# Antibody swaps against a Bacteroidota nucleotidyltransferase family protein

The target is a nucleotidyltransferase family protein from Bacteroidota.

Target sequence: MDLKSIISQHHQAFINLCQKYQVEKIYAFGSSITSNFNPETSDIDIIVKIDIQNPADRGDALLSFWNKLEELFKRKVDLLTDDAIKNPYLKKNIDQTKKLIYDRRGEKVFN

Starting antibody Fv, numbered sequentially along each chain: VH: EVKLLESGGGLVQPGGSQKLSCAASGFTFSDYWMSWVRQAPGKGLEWIGEINSRSSLANYTPSLKDKFIISRDNAKNTLYLQMSKVRSEDTALYYCARSNQNAMDYWGQGTTLTVSS VL: DIVMTQAAFSNPVTLGTSASISCRSSKSFNPLLPFNGLYWYLQKPGQSPQLLIYQLSNRASGVPDRFSSSGSGTDFTLRISRVEAEDVGVYYCAQRDKSLVTFGGGTKLEIK

Here is the predicted structure of the unmutated complex.
Amino acid sequence: MDLKSIISQHHQAFINLCQKYQVEKIYAFGSSITSNFNPETSDIDIIVKIDIQNPADRGDALLSFWNKLEELFKRKVDLLTDDAIKNPYLKKNIDQTKKLIYDRRGEKVFN
Amino acid sequence: EVKLLESGGGLVQPGGSQKLSCAASGFTFSDYWMSWVRQAPGKGLEWIGEINSRSSLANYTPSLKDKFIISRDNAKNTLYLQMSKVRSEDTALYYCARSNQNAMDYWGQGTTLTVSS
Amino acid sequence: DIVMTQAAFSNPVTLGTSASISCRSSKSFNPLLPFNGLYWYLQKPGQSPQLLIYQLSNRASGVPDRFSSSGSGTDFTLRISRVEAEDVGVYYCAQRDKSLVTFGGGTKLEIK
């Protein structure tokens, strides 16, 4: 029902993209984690952390990863980073409701 | 301090070619994307395009991409704009700008290209 | 492609009062995304443009807090509280759609 089921349909390709662009973690949020999510038509809302120190290189990776995800899933992806969320109330709400869907170290959520 | 200095403008005949330069100092040039923006006399800003830090990606306003080529030399801290087949409509003040992949946070003073017979 | 529309002139304002400058996009977008943000630039008379606002509401370094920006969907507004003489110039909104930056036509702020 959720975004994880759509990722399962593209599992190896998704993992390969995450590895290629040095993605550390991906979280889903918003409509992507609700029961109203339509795996065929809904936009995908994710927060991505890319493990690249140089800001310009990280920007390259982020844009390329974003484009490749939209190609893979054949739909719009709303891709955020942690530092893009400036409103403290919005950040708190997202942090309380977001769900981990990729961790480079496996499936374990690390707190 | 960040400085961006455009040069290479001047008078060019229609159909000609011109290469503009932007000399950068006061920051690590290879850590930033760079952009070109132009402003025709009495008109607004028009984004021309950008180039990433490693020259592996350049993006352009679609109507300009066959006409303008953006390049950079990180060893010389210099951004370039190669223009071909210029027309009178290309008469403008050409700015270079530093980009942090999000916003153009520093702009040069611009160099004027005038296209006339 | 997204078209950004601005009125060419604001209503003239009295020094010390507030001004609002509107910007409208032809398509809705999330202005908080990297590579999809909404931006405001100021070009003072005879000067190069300068960044005021990035990603909808973040002020650039050195920009006073009397400048603020808000909006959603297709409608965006730059507000300038306590307008000063140095605020005269042309205000441009801009939108980035991943690989393309599009400026609005600019709005000239005039003082009565």

All structures and binding outcomes here are computed predictions rather than measurements.

## Step 1: Light K98Q

Would light K98Q, in CDR-L3, change how strongly the starting antibody binds the target?

Prediction: Yes, it binds far more weakly. Light Lys98 lies against target Leu63, Trp66 and Asn67, hydrogen-bonds to that asparagine and forms a salt bridge with target Glu70. Glutamine is shorter and uncharged, so losing the salt bridge is a plausible cause, though the variant yields no reliable structure to inspect. Lysine stays.

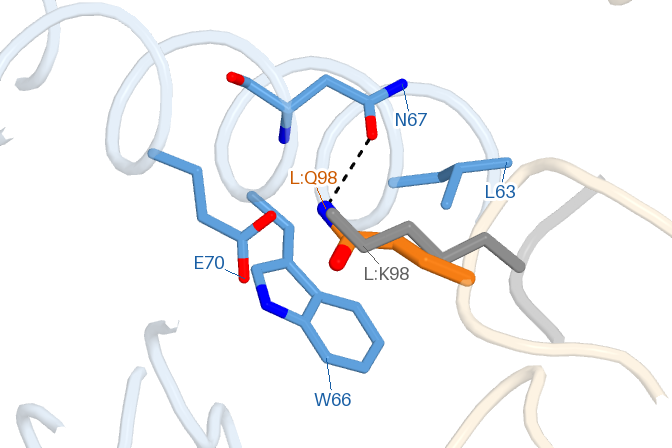
Light K98Q, with the old side chain in gray, the new one in orange, and target Leu63, Trp66, Asn67 and Glu70 in blue. Only one of the repeated predictions is pictured each time, with dashes for its possible hydrogen bonds; some don't hold up in repeat predictions, and the text doesn't count them.

## Step 2: Light L32K

What happens to binding with light L32K, in CDR-L1?

Prediction: It likely drops sharply. Light Leu32 only grazes target Leu80, Ala84 and Leu90, and the lysine variant cannot be placed with confidence. Those neighbors are all nonpolar, which suggests that a charge is unwelcome even at the fringe of this patch. The starting design stands.

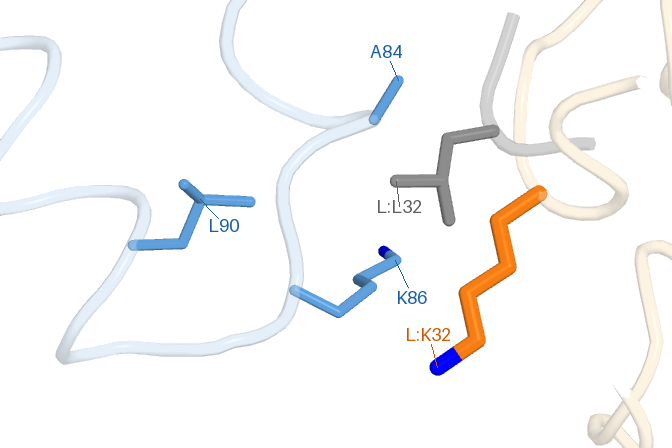
Light L32K with target Ala84, Lys86 and Leu90.

## Step 3: Light D97Y

Does the light D97Y variant, altered in CDR-L3, gain or lose affinity for the target?

Prediction: It gains affinity. Light Asp97 has no lasting target contact, whereas tyrosine just reaches target Trp66 and Lys76. Elsewhere, heavy Trp33 loses its hydrogen bond to target Asp60, and light Lys98 loses its packing against target Leu63. An aromatic ring may suit tryptophan and lysine neighbors, but such faint contacts do not fully explain the gain. The swap is carried forward.

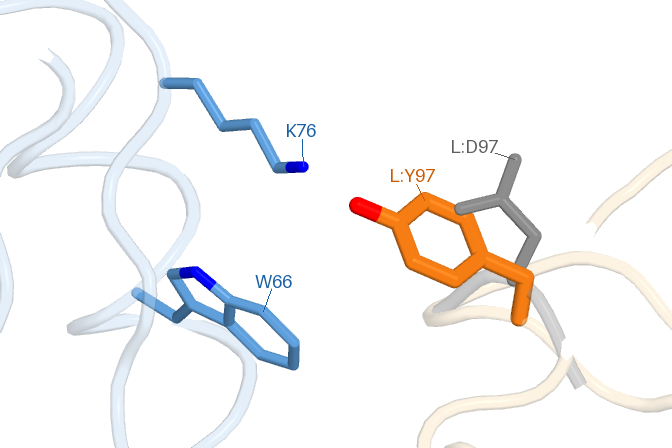
Light D97Y with target Trp66 and Lys76.

## Step 4: Light R96W

Does light R96W, in CDR-L3, retain, exceed or fall short of the binding of the best design so far?

Prediction: It falls far short. Light Arg96 only brushes target Leu63, and no dependable complex emerges with tryptophan, so the contacts leave the loss unexplained. Arginine may support the shape of the loop, or the rigid ring may not fit. The swap is dropped.

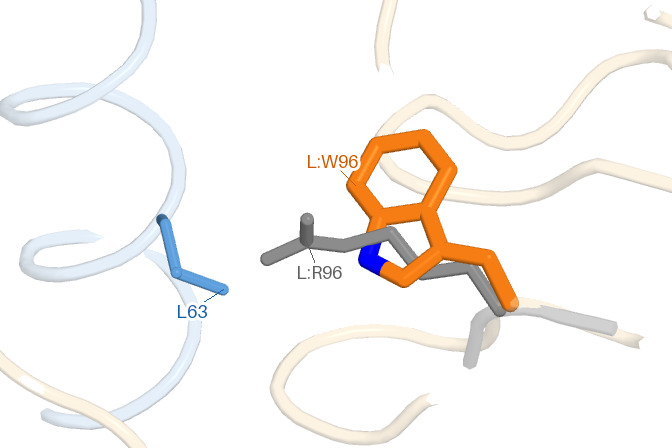
Light R96W with target Leu63.

## Step 5: Heavy N59F

Does heavy N59F, in CDR-H2, disrupt the antibody's association with the target?

Prediction: No, association is promoted. Heavy Asn59 hardly reaches target Leu63, while phenylalanine rests against it. A large nonpolar ring probably covers this helical leucine better than a small polar amide can. The swap is kept alongside light D97Y.

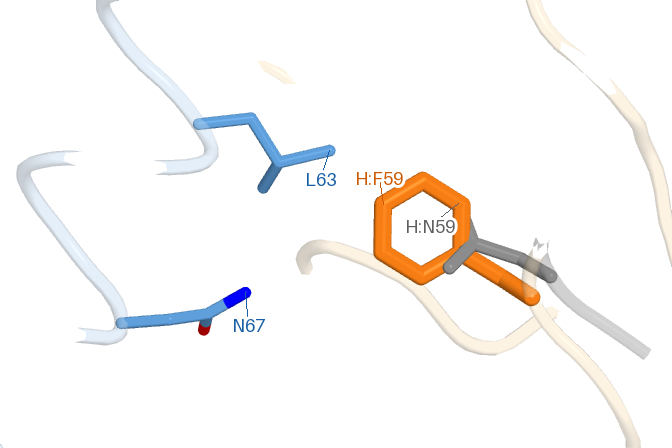
Heavy N59F with target Leu63 and Asn67.

## Step 6: Light N36R

Should light N36R, in CDR-L1, be considered a gain-of-binding swap?

Prediction: No, it loses a great deal of binding. Light Asn36 skims target Trp66, while arginine forms a salt bridge with target Asp78. Packing appears between heavy Gln101 and target Ala56, light Leu33 and target Leu80, and light Lys98 and target Leu63. Light Lys27 also ceases to sit near the like charge of target Lys76.

Against these changes, heavy Arg54 and Leu57 lose their packing against target Asp57 and Asp60, respectively. Accommodating arginine may shift the antibody at the expense of CDR-H2, although the contacts do not account for so large a loss. Asparagine stays.

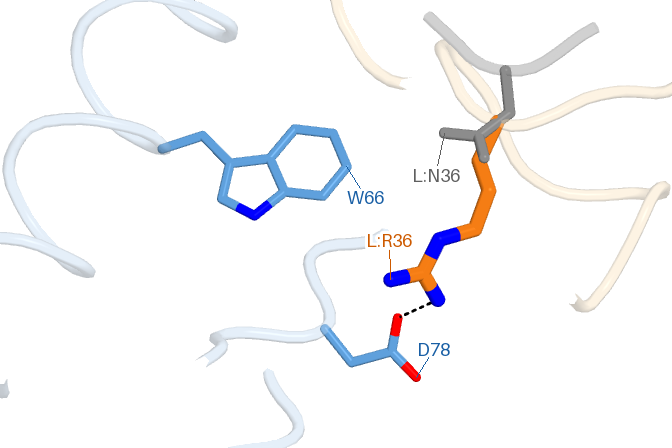
Light N36R with target Trp66 and Asp78.

## Step 7: Light L33F

Would light L33F, in CDR-L1, leave the antibody binding any differently from the best design so far?

Prediction: Yes, it binds more weakly. Light Leu33 sits against target Trp66 and Asp78. Phenylalanine leaves the tryptophan and lies along the target strand at Asp78, Leu79 and Leu80, while heavy Trp33 gains packing against target Asp60. Leucine may fit better between helix and strand, even though the ring touches more residues. It is retained.

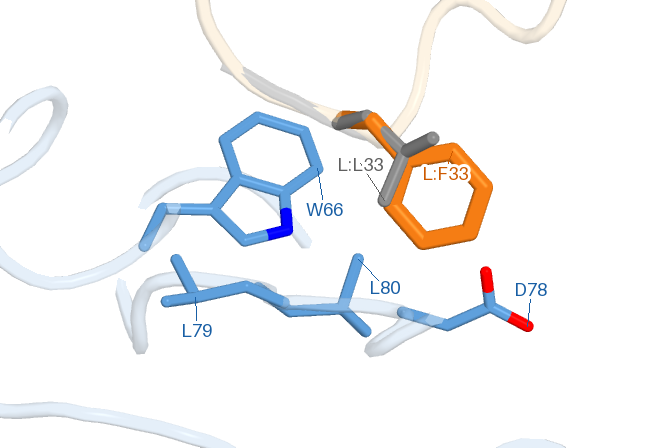
Light L33F with target Trp66, Asp78, Leu79 and Leu80.

## Step 8: Light Y97T

What happens to binding with light Y97T, in CDR-L3?

Prediction: It likely falls steeply. Light Tyr97 makes glancing contact with target Trp66, Glu70 and Lys76, and the threonine variant has no trustworthy bound structure. Losing the ring is probably only part of the reason, since the starting design forms a modelled complex with aspartate here. Threonine's branching near the backbone might also disturb the loop. Tyrosine stays.

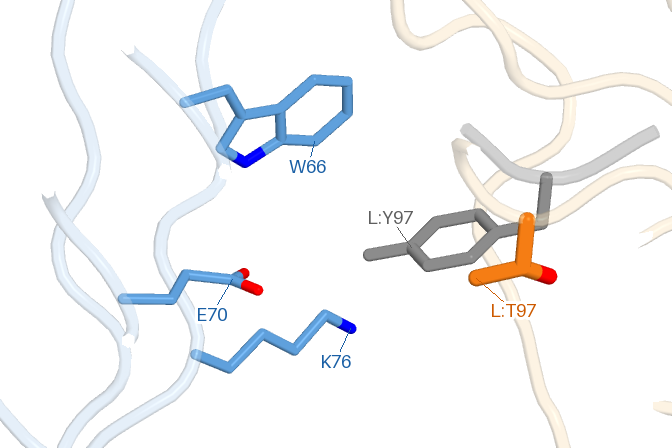
Light Y97T with target Trp66, Glu70 and Lys76.

## Step 9: Light F35H

Does the light F35H variant, altered in CDR-L1, gain or lose affinity?

Prediction: It loses affinity by a wide margin. Light Phe35 covers target Gly59, Leu62 and Leu63. Histidine keeps the target Leu63 contact and hydrogen-bonds to the backbone of target Gly59, but gives up the other packing. The hydrogen bond apparently cannot replace a nonpolar ring on this hydrophobic helix face. Phenylalanine stays.

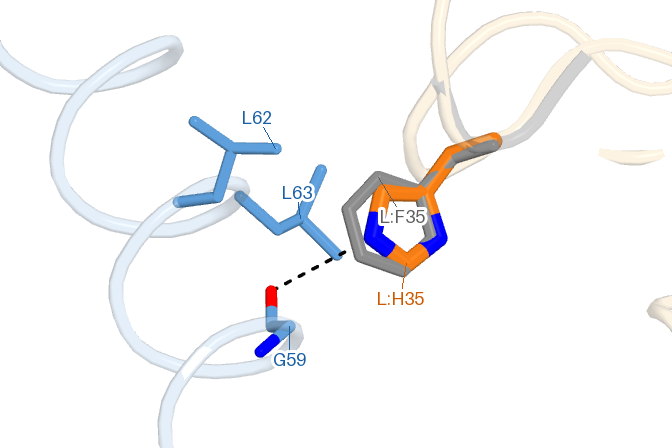
Light F35H with target Gly59, Leu62 and Leu63.

## Step 10: Heavy N52L

Does heavy N52L, in CDR-H2, retain, exceed or fall short of the binding of the best design so far?

Prediction: It exceeds it. Heavy Asn52 touches and hydrogen-bonds to target Asp60. Leucine gives up that bond and nestles against target Asp60 and Leu63. The aspartate gains hydrogen bonds from the side chain and backbone of heavy Ser53 and the backbone of heavy Arg54, while losing its packing with heavy Leu57. Leucine may let the loop settle around the carboxylate, so that its neighbors supply the polar contacts. The swap is carried forward.

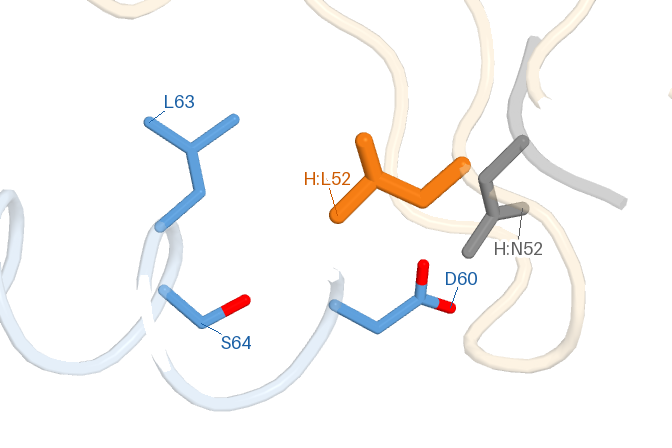
Heavy N52L with target Asp60, Leu63 and Ser64.

## Step 11: Light S99A

Does light S99A, in CDR-L3, disrupt association with the target?

Prediction: No, association is essentially unaffected. Serine and alanine both lie against target Leu63, suggesting that the contact does not depend on the hydroxyl. Light Ser99 stays.

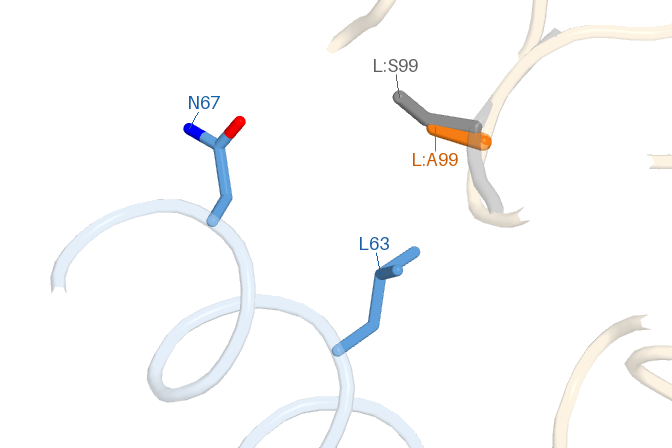
Light S99A with target Leu63 and Asn67.

## Step 12: Heavy S56A

Should heavy S56A, in CDR-H2, be considered a gain-of-binding swap?

Prediction: No, the effect is neutral. Heavy Ser56 has no persistent target contact, and alanine only grazes target Asp60, so this side chain probably contributes little. Heavy Phe59 loses its packing against target Leu63 without evident cost, a caution against crediting that contact alone for the gain in step 5. The swap is not kept.

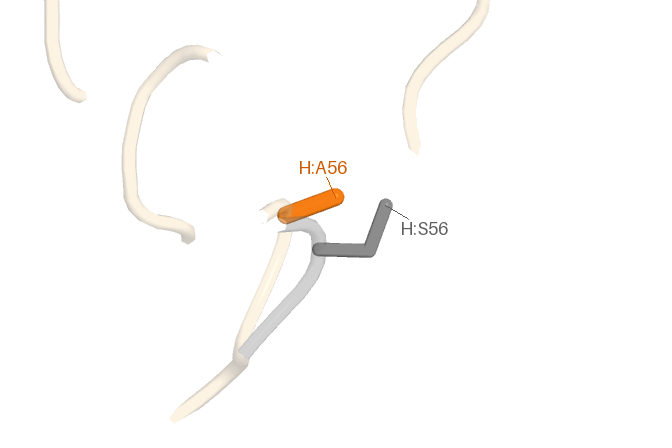
Heavy S56A, with no target residue close enough to be drawn.

## Step 13: Heavy L57K

Would heavy L57K, in CDR-H2, leave the antibody binding any differently from the best design so far?

Prediction: No, essentially no differently. Heavy Leu57 now just brushes target Ser64, and lysine brings a positive charge near target Lys68. Two flexible lysines at the edge of an interface may be screened by water, softening their repulsion. Leucine stays.

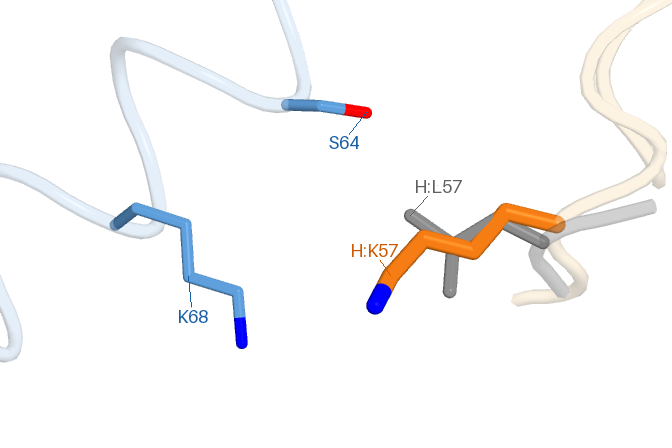
Heavy L57K with target Ser64 and Lys68.

## Step 14: Heavy N102L

What happens to binding with heavy N102L, in CDR-H3?

Prediction: It likely stays put. Neither asparagine nor leucine keeps up a contact with the target, so the added nonpolar surface presumably has nothing there to cover. Heavy Asn102 remains.

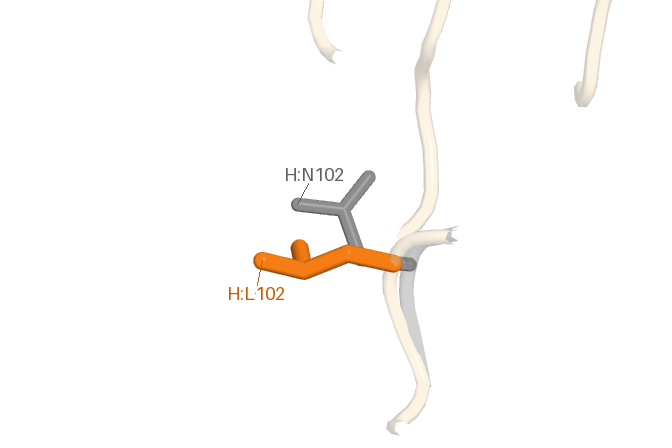
Heavy N102L, with no target residue near enough to show.

## Step 15: Heavy L52I

Does the heavy L52I variant, altered in CDR-H2, gain or lose affinity?

Prediction: Neither; affinity is about the same. Isoleucine keeps leucine's contact with target Asp60 but not with target Leu63. Heavy Ser55 loses a backbone hydrogen bond to target Asp60, while heavy Phe59 gains packing against target Asn67. These shifts may offset each other, and either aliphatic side chain seems to suit the loop. Heavy Leu52 stays.

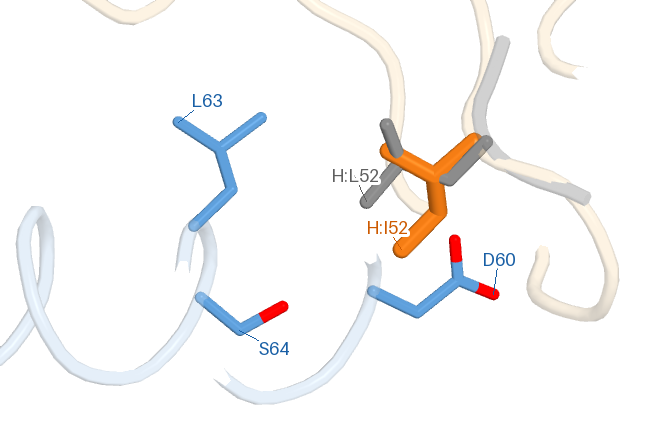
Heavy L52I with target Asp60, Leu63 and Ser64.

## Step 16: Heavy L57I

Does heavy L57I, in CDR-H2, retain, exceed or fall short of the binding of the best design so far?

Prediction: It retains it. Isoleucine, like leucine, only skims target Ser64. Together with the lysine result, this suggests a tolerant, peripheral position. The swap is not adopted.

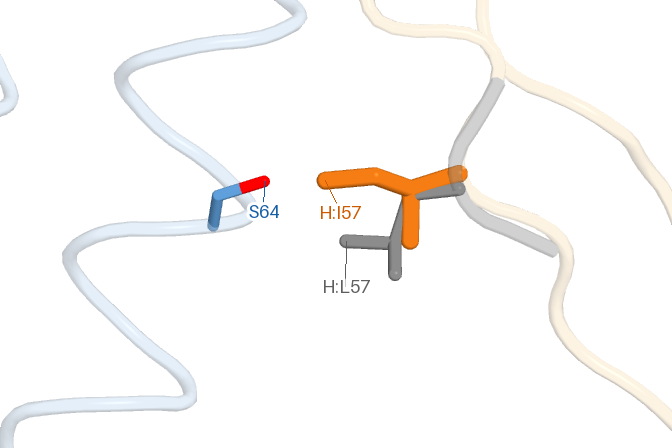
Heavy L57I with target Ser64.

## Step 17: Light P34V

Does light P34V, in CDR-L1, disrupt association with the target?

Prediction: No, association is about unchanged. Light Pro34 rests against target Leu62, Trp66 and Leu79. Valine keeps these contacts, reaches target Leu80 and Thr81, and forms a backbone-to-backbone hydrogen bond with target Leu79.

Packing also appears between heavy Phe59 and target Asn67, light Leu32 and target Leu80, and light Lys98 and target Glu70, while light Leu33 loses it with target Trp66. That loss, along with giving up proline's rigidity, may cancel the additions. Proline stays.

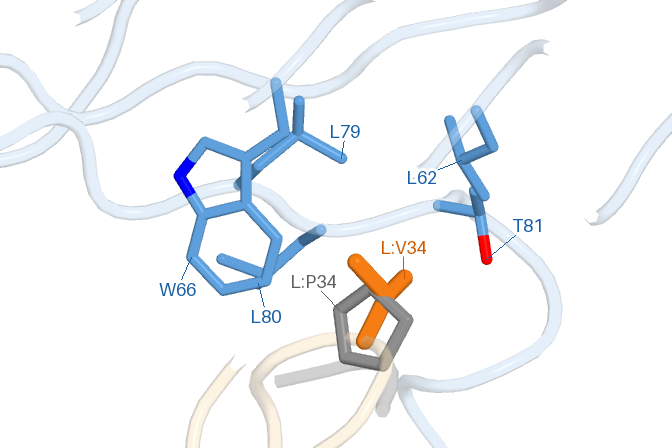
Light P34V with target Leu62, Trp66, Leu79, Leu80 and Thr81.

## Step 18: Heavy D31Q

Should heavy D31Q, in CDR-H1, be considered a gain-of-binding swap?

Prediction: No, binding is much the same. Aspartate and glutamine both make only faint contact with target Asn54 and Ala56, so the charge appears to matter little. Heavy Asp31 remains.

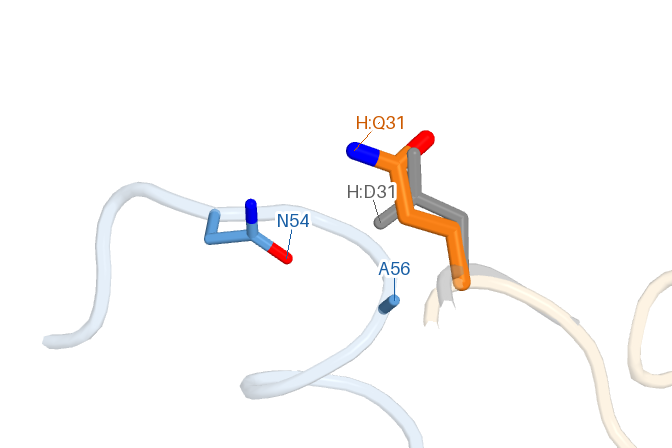
Heavy D31Q with target Asn54 and Ala56.

## Light D97Y with heavy N59F and N52L

The best design overall carries these three swaps. It has a confidently modelled interface and is predicted to bind far better than the starting antibody.

Final sequence: VH: EVKLLESGGGLVQPGGSQKLSCAASGFTFSDYWMSWVRQAPGKGLEWIGEILSRSSLAFYTPSLKDKFIISRDNAKNTLYLQMSKVRSEDTALYYCARSNQNAMDYWGQGTTLTVSS VL: DIVMTQAAFSNPVTLGTSASISCRSSKSFNPLLPFNGLYWYLQKPGQSPQLLIYQLSNRASGVPDRFSSSGSGTDFTLRISRVEAEDVGVYYCAQRYKSLVTFGGGTKLEIK

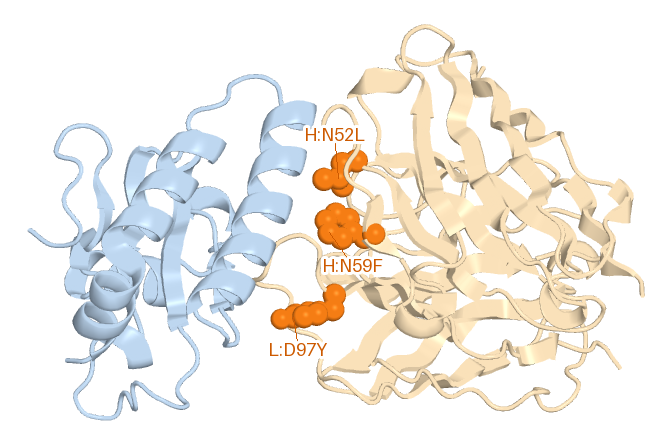
The whole final complex, with the target in pale blue, the antibody in pale orange and the side chains that differ from the start as orange spheres.

The predictions favor nonpolar cover over target Leu62, Leu63 and Trp66 and the adjoining strand. Light Phe35 and heavy Phe59 supply rings that do better than the polar alternatives tried. Light position 33 prefers leucine to phenylalanine, light 34 accepts proline or valine, and light 99 accepts serine or alanine. At the rim, tyrosine is the favored choice for light 97.

They also favor polar partners around that patch. Heavy Trp33 and heavy Ser53 through Ser55 hydrogen-bond to target Asp60, with leucine or isoleucine preferred beside them at heavy 52. Positive side chains meet the flanking acids: heavy Arg54 pairs with target Asp57, and light Lys98 with target Glu70.

Swaps at heavy 31, 56, 57 and 102 make little predicted difference, while CDR-L1 and CDR-L3 call for care. On the light chain, the predictions argue against removing the charge at 98, adding a positive charge at 32 or 36, making the ring at 35 more polar, and placing tryptophan at 96 or threonine at 97.